# Designing a minibinder against a Solirubrobacter anti-sigma factor antagonist

Target, an anti-sigma factor antagonist from Solirubrobacter (possibly one domain of it): MKPPVFEIESREADGTVLLALSGELDLAGAPELDAALSSVREAGKGLTIDLSELDFIDSSGLGVLVRFHNAAGTAGYEYSVIAGPPPVHRAFVLSGLDQALPFAARS

Starting binder, 88 residues: SRRVRIAELELENGRYVEVFLDPEFGFFVFAYVDGEVVDVSEVELSDEELERLYERVRRNIERYVRDPRLRERALRELERYFSYLRSQ

This is the structural model for those sequences.
């Protein structure tokens, strides 16, 4: 059985880009995510990273988010993250990234 | 917290690496410099430090992971990930 294909869907409204991630974020998908995040920041647009449809993340995927977060902090660039399903979010809790990254409040 | 740490390596100059095992997702390698999370590539592990971490993680996976399927998967992921790190 083939693993889910990693995809990034981009939607924009009112100067804010929503990057919705789906599938499995690993070494294969990490460069694509890195490029997408950089592109939105370089365009000076708002950003929400939506993990709600993500099925899997490993250390390579987390690394992209860590590097982006640290660069954003240095640049004073604000953004938000929508948490993924509990199994995915557990990876963030393990590293303390659930406290470090700007996860949006949920209803 | 539901962290299950299987290895850690405290290094000079404020560098710290820890490895966790997730029963569903396998293992994770997290790195820090002066308490701040960084990508593992930014820790600048020497060949000796990298091998020391590898040996500690491998041994603890073999010793403490009782589920044979999880253990086999974790060891395969360990080999793949450290092969990647060594190539950097």
């Amino acid at each position: 059985m083939k693993p889910p294909v990693f995809e990034i869907e981009s939607r924009e409204a009112d100067g804010t880009v929503l990057l919705a991630l789906s599938g499995e974020l690993d070494l294969a998908g990490a460069p694509e995510l890195d490029a997408a995040l950089s592109s939105v920041r370089e365009a000076g647009k708002g950003l929400t990273i939506d993990l709600s449809e993500l099925d899997f993340i490993d250390s390579s995927g987390l690394g992209v988010l860590v590097r982006f977060h640290n660069a954003a902090g240095t640049a004073g660039y604000e953004y938000s993250v929508i948490a993924g399903p509990p199994p995915v979010h557990r990876a963030f809790v393990l590293s303390g990234l659930d406290q470090a990254l700007p996860f949006a409040a949920r209803s | 917290s539901r962290r299950v740490r299987i290895a850690e390596l405290e290094l000079e100059n404020g560098r710290y690496v820890e490895v966790f095992l997730d029963p569903e997702f396998g293992f994770f390698v997290f790195a820090y410099v002066d308490g701040e999370v960084v990508d593992v590539s930014e820790v600048e592990l020497s060949d000796e430090e990298l091998e020391r971490l590898y040996e500690r993680v491998r041994r603890n996976i073999e010793r403490y992971v009782r589920d044979p399927r999880l253990r086999e998967r974790a060891l395969r992921e360990l080999e793949r990930y450290f092969s990647y790190l060594r190539s950097q």

The site on the target includes a helical stretch from Ser59 to Asn70, another from Pro87 to Leu97, and loop residues around Glu24–Ala28 and Asp55–Asp58. Every structure and outcome below is computed, and nothing has been measured. All substitutions are in the binder, and each design is made from the best design so far and compared with it.

## Design 1

In what direction, if any, would Ser1→Ile with Asp39→Tyr move binding?

Prediction: Sharply downward. Binder Ser1 has no steady target contact, while Asp39, in a loop, rests against target Gly63 and forms a salt bridge with target Arg67. The variant has no reliable pose. Losing that charge pair is a plausible cause, though neither substitution is tested alone.

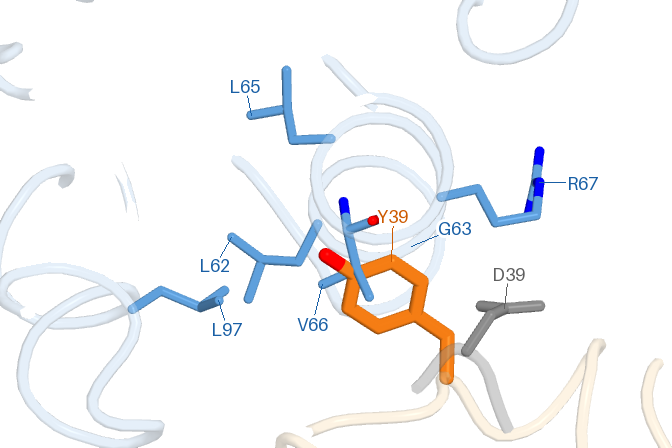
Asp39→Tyr overlaid on the earlier pose near target Gly63, Val66 and Arg67, with the old side chain gray, the new one orange and target residues blue. These views use one predicted model apiece and draw its polar contacts as dashes; some don't hold up in repeat predictions, and the text doesn't count them.

## Design 2

Is binding better after Phe30→Ser and Asp39→Glu, or not?

Prediction: It is much worse, with no dependable placement on the target. Binder Phe30, on strand 3, covers target Leu62, Leu94 and Ser95, which a small polar serine probably cannot do. Glutamate keeps the charge at position 39 but lengthens the side chain, so either change could contribute.

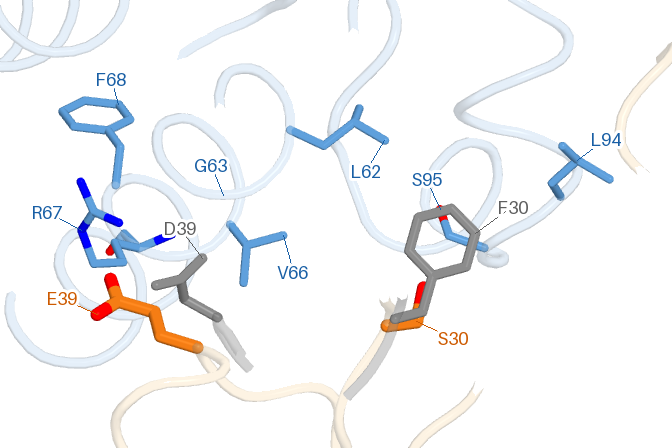
Phe30→Ser and Asp39→Glu overlaid on the earlier pose near target Leu62, Arg67 and Leu94.

## Design 3

Which binds more strongly, the best design so far or a variant with Glu42→Arg and Tyr81→Trp?

Prediction: The best design so far, by a wide margin. Binder Glu42 lies against target Arg67, and Tyr81, on helix 2, against target Ser59. The variant's position is uncertain. Two arginines may repel, or the larger tryptophan may not fit.

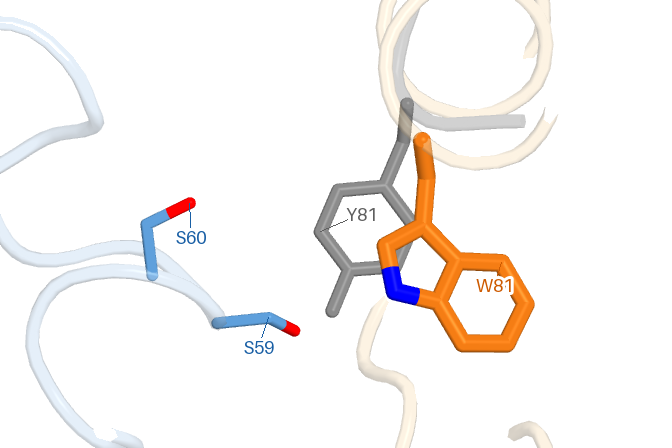
Tyr81→Trp overlaid on the earlier pose beside target Ser59 and Ser60.

## Design 4

Which way, if at all, would Phe28→Gly with Tyr81→Phe shift binding?

Prediction: Far downward, leaving no trustworthy pose. Binder Phe28, on strand 3, sits among target Asp58, Leu62, Ala91 and Leu94. Glycine removes that whole side chain and may loosen the strand. Position 81 loses only a hydroxyl, but its share of the effect is unknown.

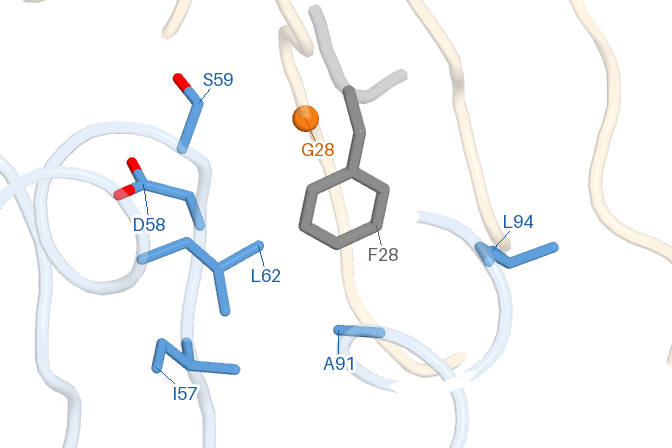
Phe28→Gly among target Asp58, Leu62, Ala91 and Leu94.

## Design 5

Do Arg3→Tyr and Asp22→Lys improve binding?

Prediction: No, it is much worse. Binder Arg3 touches target Leu94 and hydrogen-bonds to its backbone, while Asp22, on strand 2, forms a salt bridge with target Arg90. The variant has no settled pose. Lysine would turn that attraction into repulsion, and tyrosine may also lose the hydrogen bond.

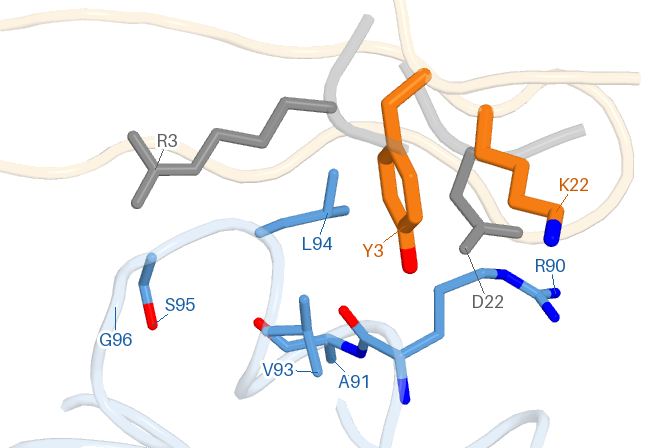
Arg3→Tyr and Asp22→Lys overlaid on the earlier pose near target Arg90 and Leu94.

## Design 6

Rank Phe25→Leu against the best design so far: which binds more strongly?

Prediction: Neither; they look about equivalent. On strand 3, phenylalanine contacts target Phe56, Pro87 and Val88. Leucine keeps Pro87 and trades the others for target Arg90 and Ala91, suggesting that this patch accepts more than one hydrophobic shape. Binder Phe25 stays.

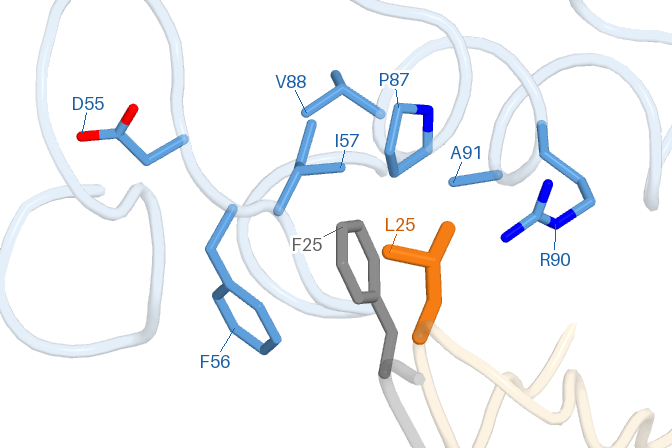
Phe25→Leu near target Phe56, Pro87, Val88, Arg90 and Ala91.

## Design 7

In what direction, if any, would Asp22→His move binding?

Prediction: Steeply downward, with no reliable pose. Histidine is bulkier and mostly neutral, so it cannot replace aspartate's salt bridge to target Arg90. This lone substitution suggests that negative charge is valuable here.

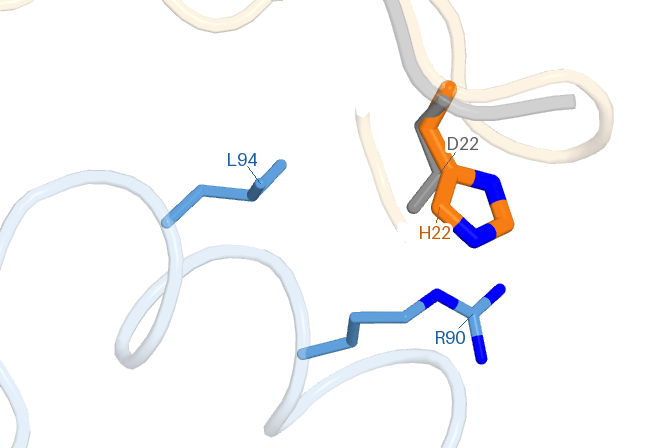
Asp22→His overlaid on the earlier pose near target Arg90 and Leu94.

## Design 8

Is binding better after Phe30→Arg and Val37→Leu, or not?

Prediction: It is worse, and the pose becomes uncertain. Binder Val37, in a loop, contacts target Val66 and Leu97, and its backbone hydrogen-bonds to target Asn70. Leucine may crowd that spot, while arginine at position 30 would bring charge to target Leu62 and Leu94. The two effects cannot be separated.

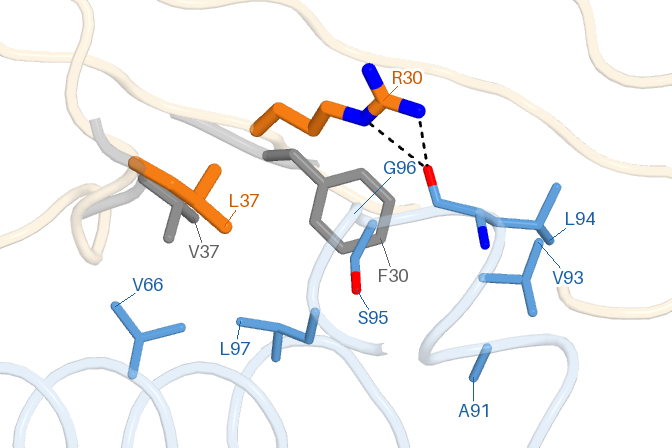
Phe30→Arg and Val37→Leu near target Val66, Leu94 and Leu97.

## Design 9

Which binds more strongly, Val37→Thr or the best design so far?

Prediction: The best design so far. Threonine resembles valine in shape but replaces a methyl with a hydroxyl, and the variant cannot be placed with confidence. A polar group probably sits poorly beside target Val66 and Leu97.

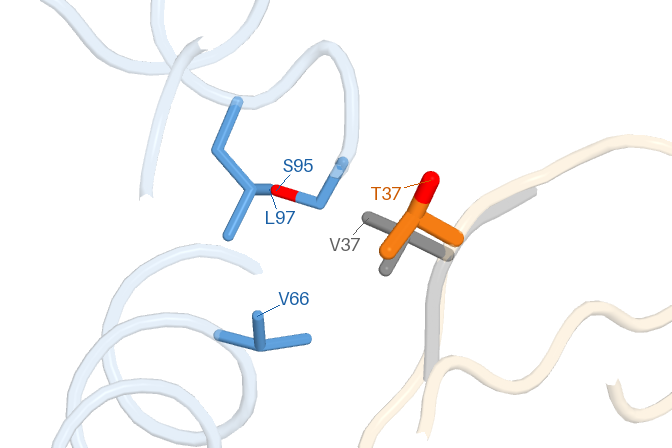
Val37→Thr near target Val66, Ser95 and Leu97.

## Design 10

Which way, if at all, would Arg56→Glu with Glu77→Arg shift binding?

Prediction: Sharply upward. Binder position 56, on helix 1, has no steady target contact before or after. Glu77, on helix 2, also has none, but Arg77 forms salt bridges with target Glu24, Asp26 and Asp58 and lies against target Phe56. Binder Arg73 gains a salt bridge to target Glu24 too.

Matching this acidic patch with positive charge is a likely explanation, although neither substitution is tested alone. Both are carried forward.

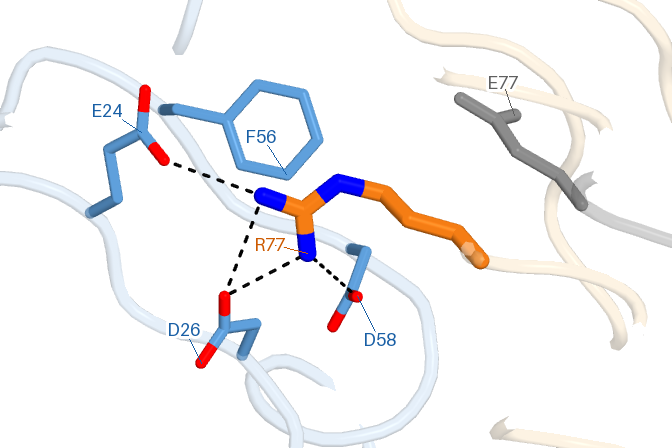
Glu77→Arg near target Glu24, Asp26, Phe56 and Asp58.

## Design 11

Do Arg73→Phe and Tyr84→Ser improve binding?

Prediction: No, it is far worse, with no dependable pose. Both positions are on helix 2. Binder Arg73 pairs with target Glu24 and touches target Phe56, while Tyr84 rests on target Leu27. Giving up the charge, the aromatic ring or both could explain the decline.

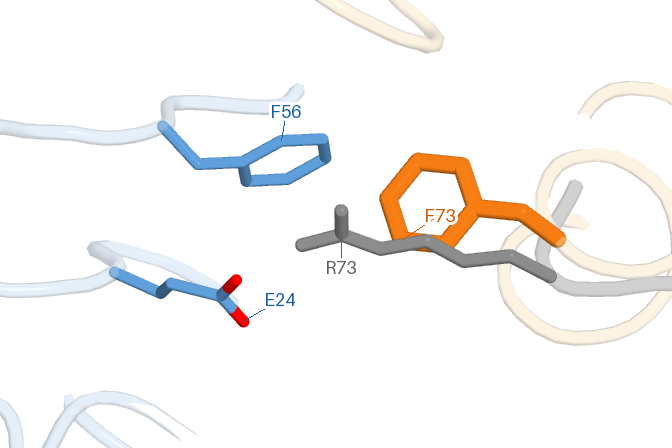
Arg73→Phe overlaid on the earlier pose near target Glu24 and Phe56.

## Design 12

Rank Val29→Ile against the best design so far: which binds more strongly?

Prediction: The variant appears stronger. This strand 3 residue hydrogen-bonds to target Ser59 through its backbone both before and after. The new contact is elsewhere, between binder Tyr81 and target Ser60, so the extra carbon may act by adjusting the binder's own packing. Ile29 is carried forward.

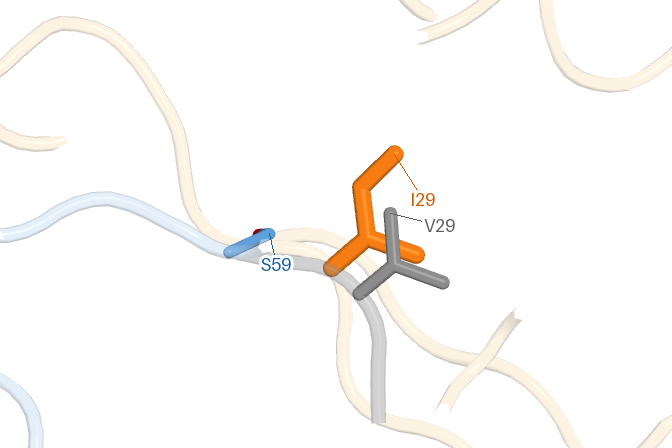
Val29→Ile beside target Ser59.

## Design 13

In what direction, if any, would Phe28→Ile move binding?

Prediction: Far downward. In the best design so far, phenylalanine reaches target Asp58, Leu62 and Ala91, whereas isoleucine keeps only Ala91. Hydrophobicity alone seems insufficient here, and the ring's reach and flat shape probably matter.

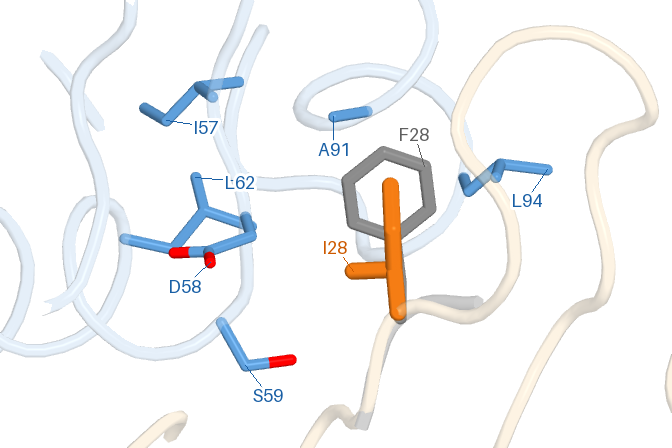
Phe28→Ile among target Asp58, Leu62, Ala91 and Leu94.

## Design 14

Is binding better after Asp22→Lys alone, or not?

Prediction: It is much worse. By now binder Asp22 has no steady target contact, yet lysine puts a positive charge close to target Arg90. Binder Phe25 loses target Val88, while binder Arg3 gains a hydrogen bond to the backbone of target Leu94. As histidine also suggests, an acidic residue seems to suit this spot, even without a persistent salt bridge.

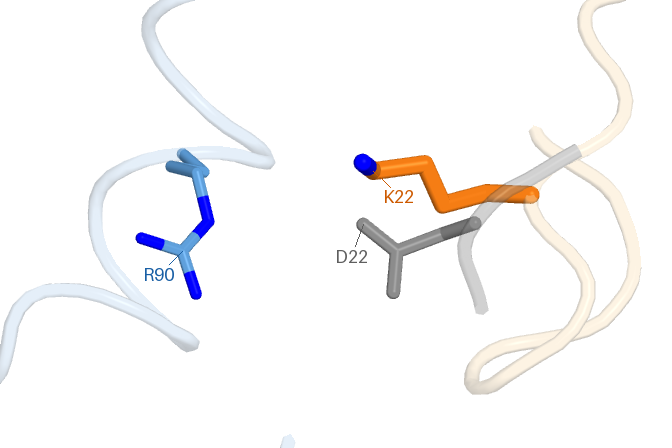
Asp22→Lys near target Arg90.

## Design 15

Which binds more strongly, the best design so far or a variant with Phe28→Asp and Tyr32→Ala?

Prediction: The best design so far, by a long way. The variant has no settled pose. Aspartate would replace the ring with a negative charge near target Leu62 and Asp58, probably a poor match for both. Binder Tyr32, also on strand 3, only grazes target Ser95, but its loss may contribute.

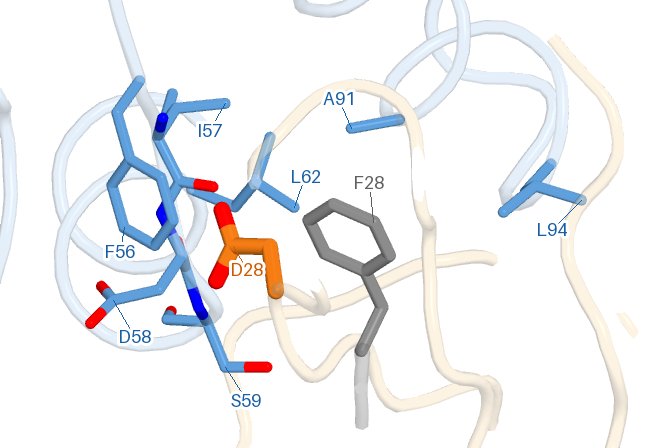
Phe28→Asp overlaid on the earlier pose near target Asp58, Leu62 and Ala91.

## Design 16

Which way, if at all, would Ile29→Leu with Val37→Ala shift binding?

Prediction: Upward. Both binder positions keep their backbone hydrogen bonds, Leu29 to target Ser59 and Ala37 to target Asn70. Alanine gives up valine's packing against target Val66 and Leu97, so the contacts do not explain the gain, and neither substitution can be credited alone. Both are carried forward.

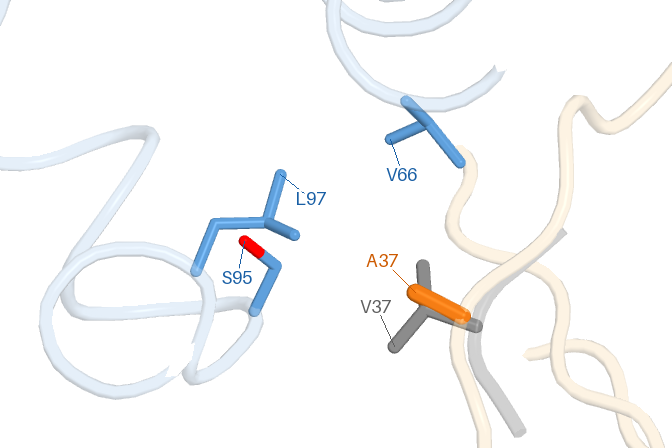
Val37→Ala near target Val66, Ser95 and Leu97.

## Design 17

Does Val38→Ile improve binding?

Prediction: No, it is worse. With either side chain, this binder loop residue only brushes target Val66 and Asn70. The contacts offer no explanation for the decline.

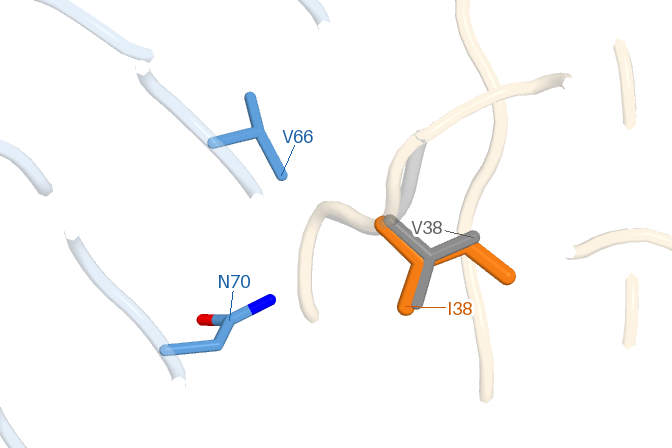
Val38→Ile near target Val66 and Asn70.

## Design 18

Rank Arg80→Tyr with Tyr84→Phe against the best design so far: which binds more strongly?

Prediction: The best design so far is much stronger, and the variant's position is uncertain. On helix 2, binder Arg80 lightly touches target Leu27 and Ala28, and Tyr84 rests on Leu27. Losing positive charge near the acidic loop may matter, as may losing the hydroxyl at position 84.

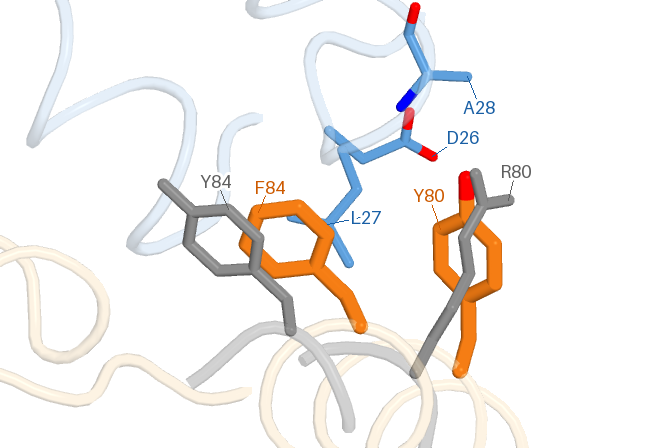
Arg80→Tyr and Tyr84→Phe overlaid on the earlier pose near target Asp26, Leu27 and Ala28.

## Design 19

In what direction, if any, would Phe25→Asp with Tyr81→Asp move binding?

Prediction: Steeply downward, with no reliable pose. Binder Phe25 contacts target Phe56, Ile57, Pro87 and Val88, while Tyr81 covers target Ser59 and Ser60. Both rings give way to short, charged side chains. Unlike leucine, aspartate is probably ill suited to the hydrophobic patch at position 25, though either substitution could be responsible.

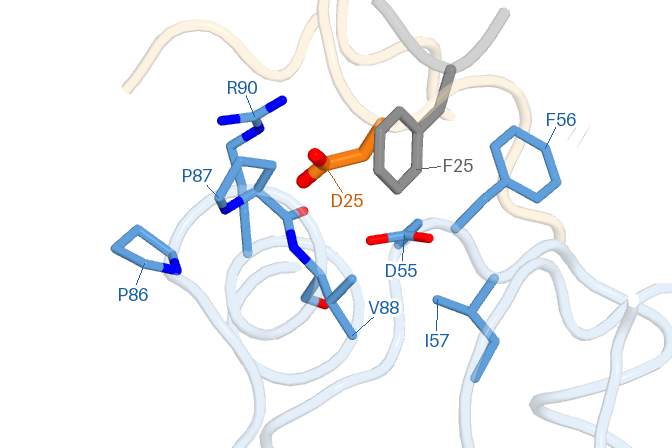
Phe25→Asp overlaid on the earlier pose near target Phe56, Ile57, Pro87 and Val88.

## The final design

Design 16 is the best overall, with a confidently modelled interface and far better predicted binding than the start. It carries Val29→Leu, Val37→Ala, Arg56→Glu and Glu77→Arg.

Final binder: SRRVRIAELELENGRYVEVFLDPEFGFFLFAYVDGEAVDVSEVELSDEELERLYEEVRRNIERYVRDPRLRERALRRLERYFSYLRSQ

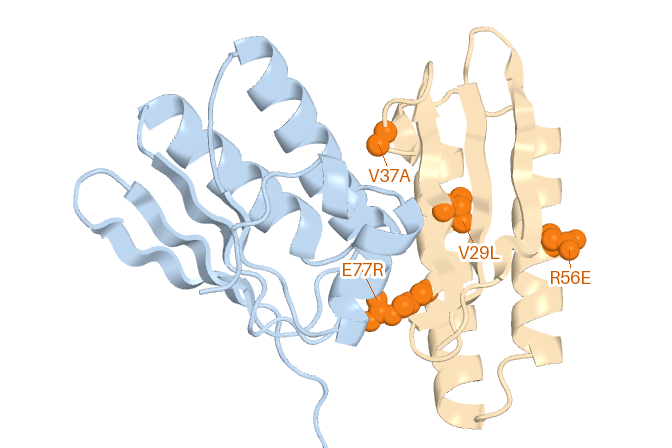
The final complex, with the target pale blue, the binder pale orange and side chains that differ from the start as orange spheres.

## What this target wants from a binder

The predictions favor a hydrophobic center on strand 3. Binder Phe28 fits among target Asp58, Leu62, Ala91 and Leu94, and even isoleucine is a poor replacement. Binder Phe30 covers target Leu62 and Leu94, while position 25 accepts phenylalanine or leucine against target Pro87. Designs with small or charged residues at these three positions fare badly, although always alongside a second substitution.

Around that center, the predictions favor complementary charges. Binder Arg73 and Arg77 face the acidic patch of target Glu24, Asp26 and Asp58. Acidic residues suit the target's arginines: binder Asp22 and Glu24 near Arg90, and binder Asp39 and Glu42 near Arg67. Avoid lysine or histidine at position 22.

Binder positions 29 and 37 supply backbone hydrogen bonds to target Ser59 and Asn70. The favored pairing is leucine with alanine, and threonine at 37 and isoleucine at 38 are best avoided. Finally, the predictions favor keeping binder Tyr81 over target Ser59 and Ser60, and binder Tyr84 on target Leu27, though neither is tested in isolation.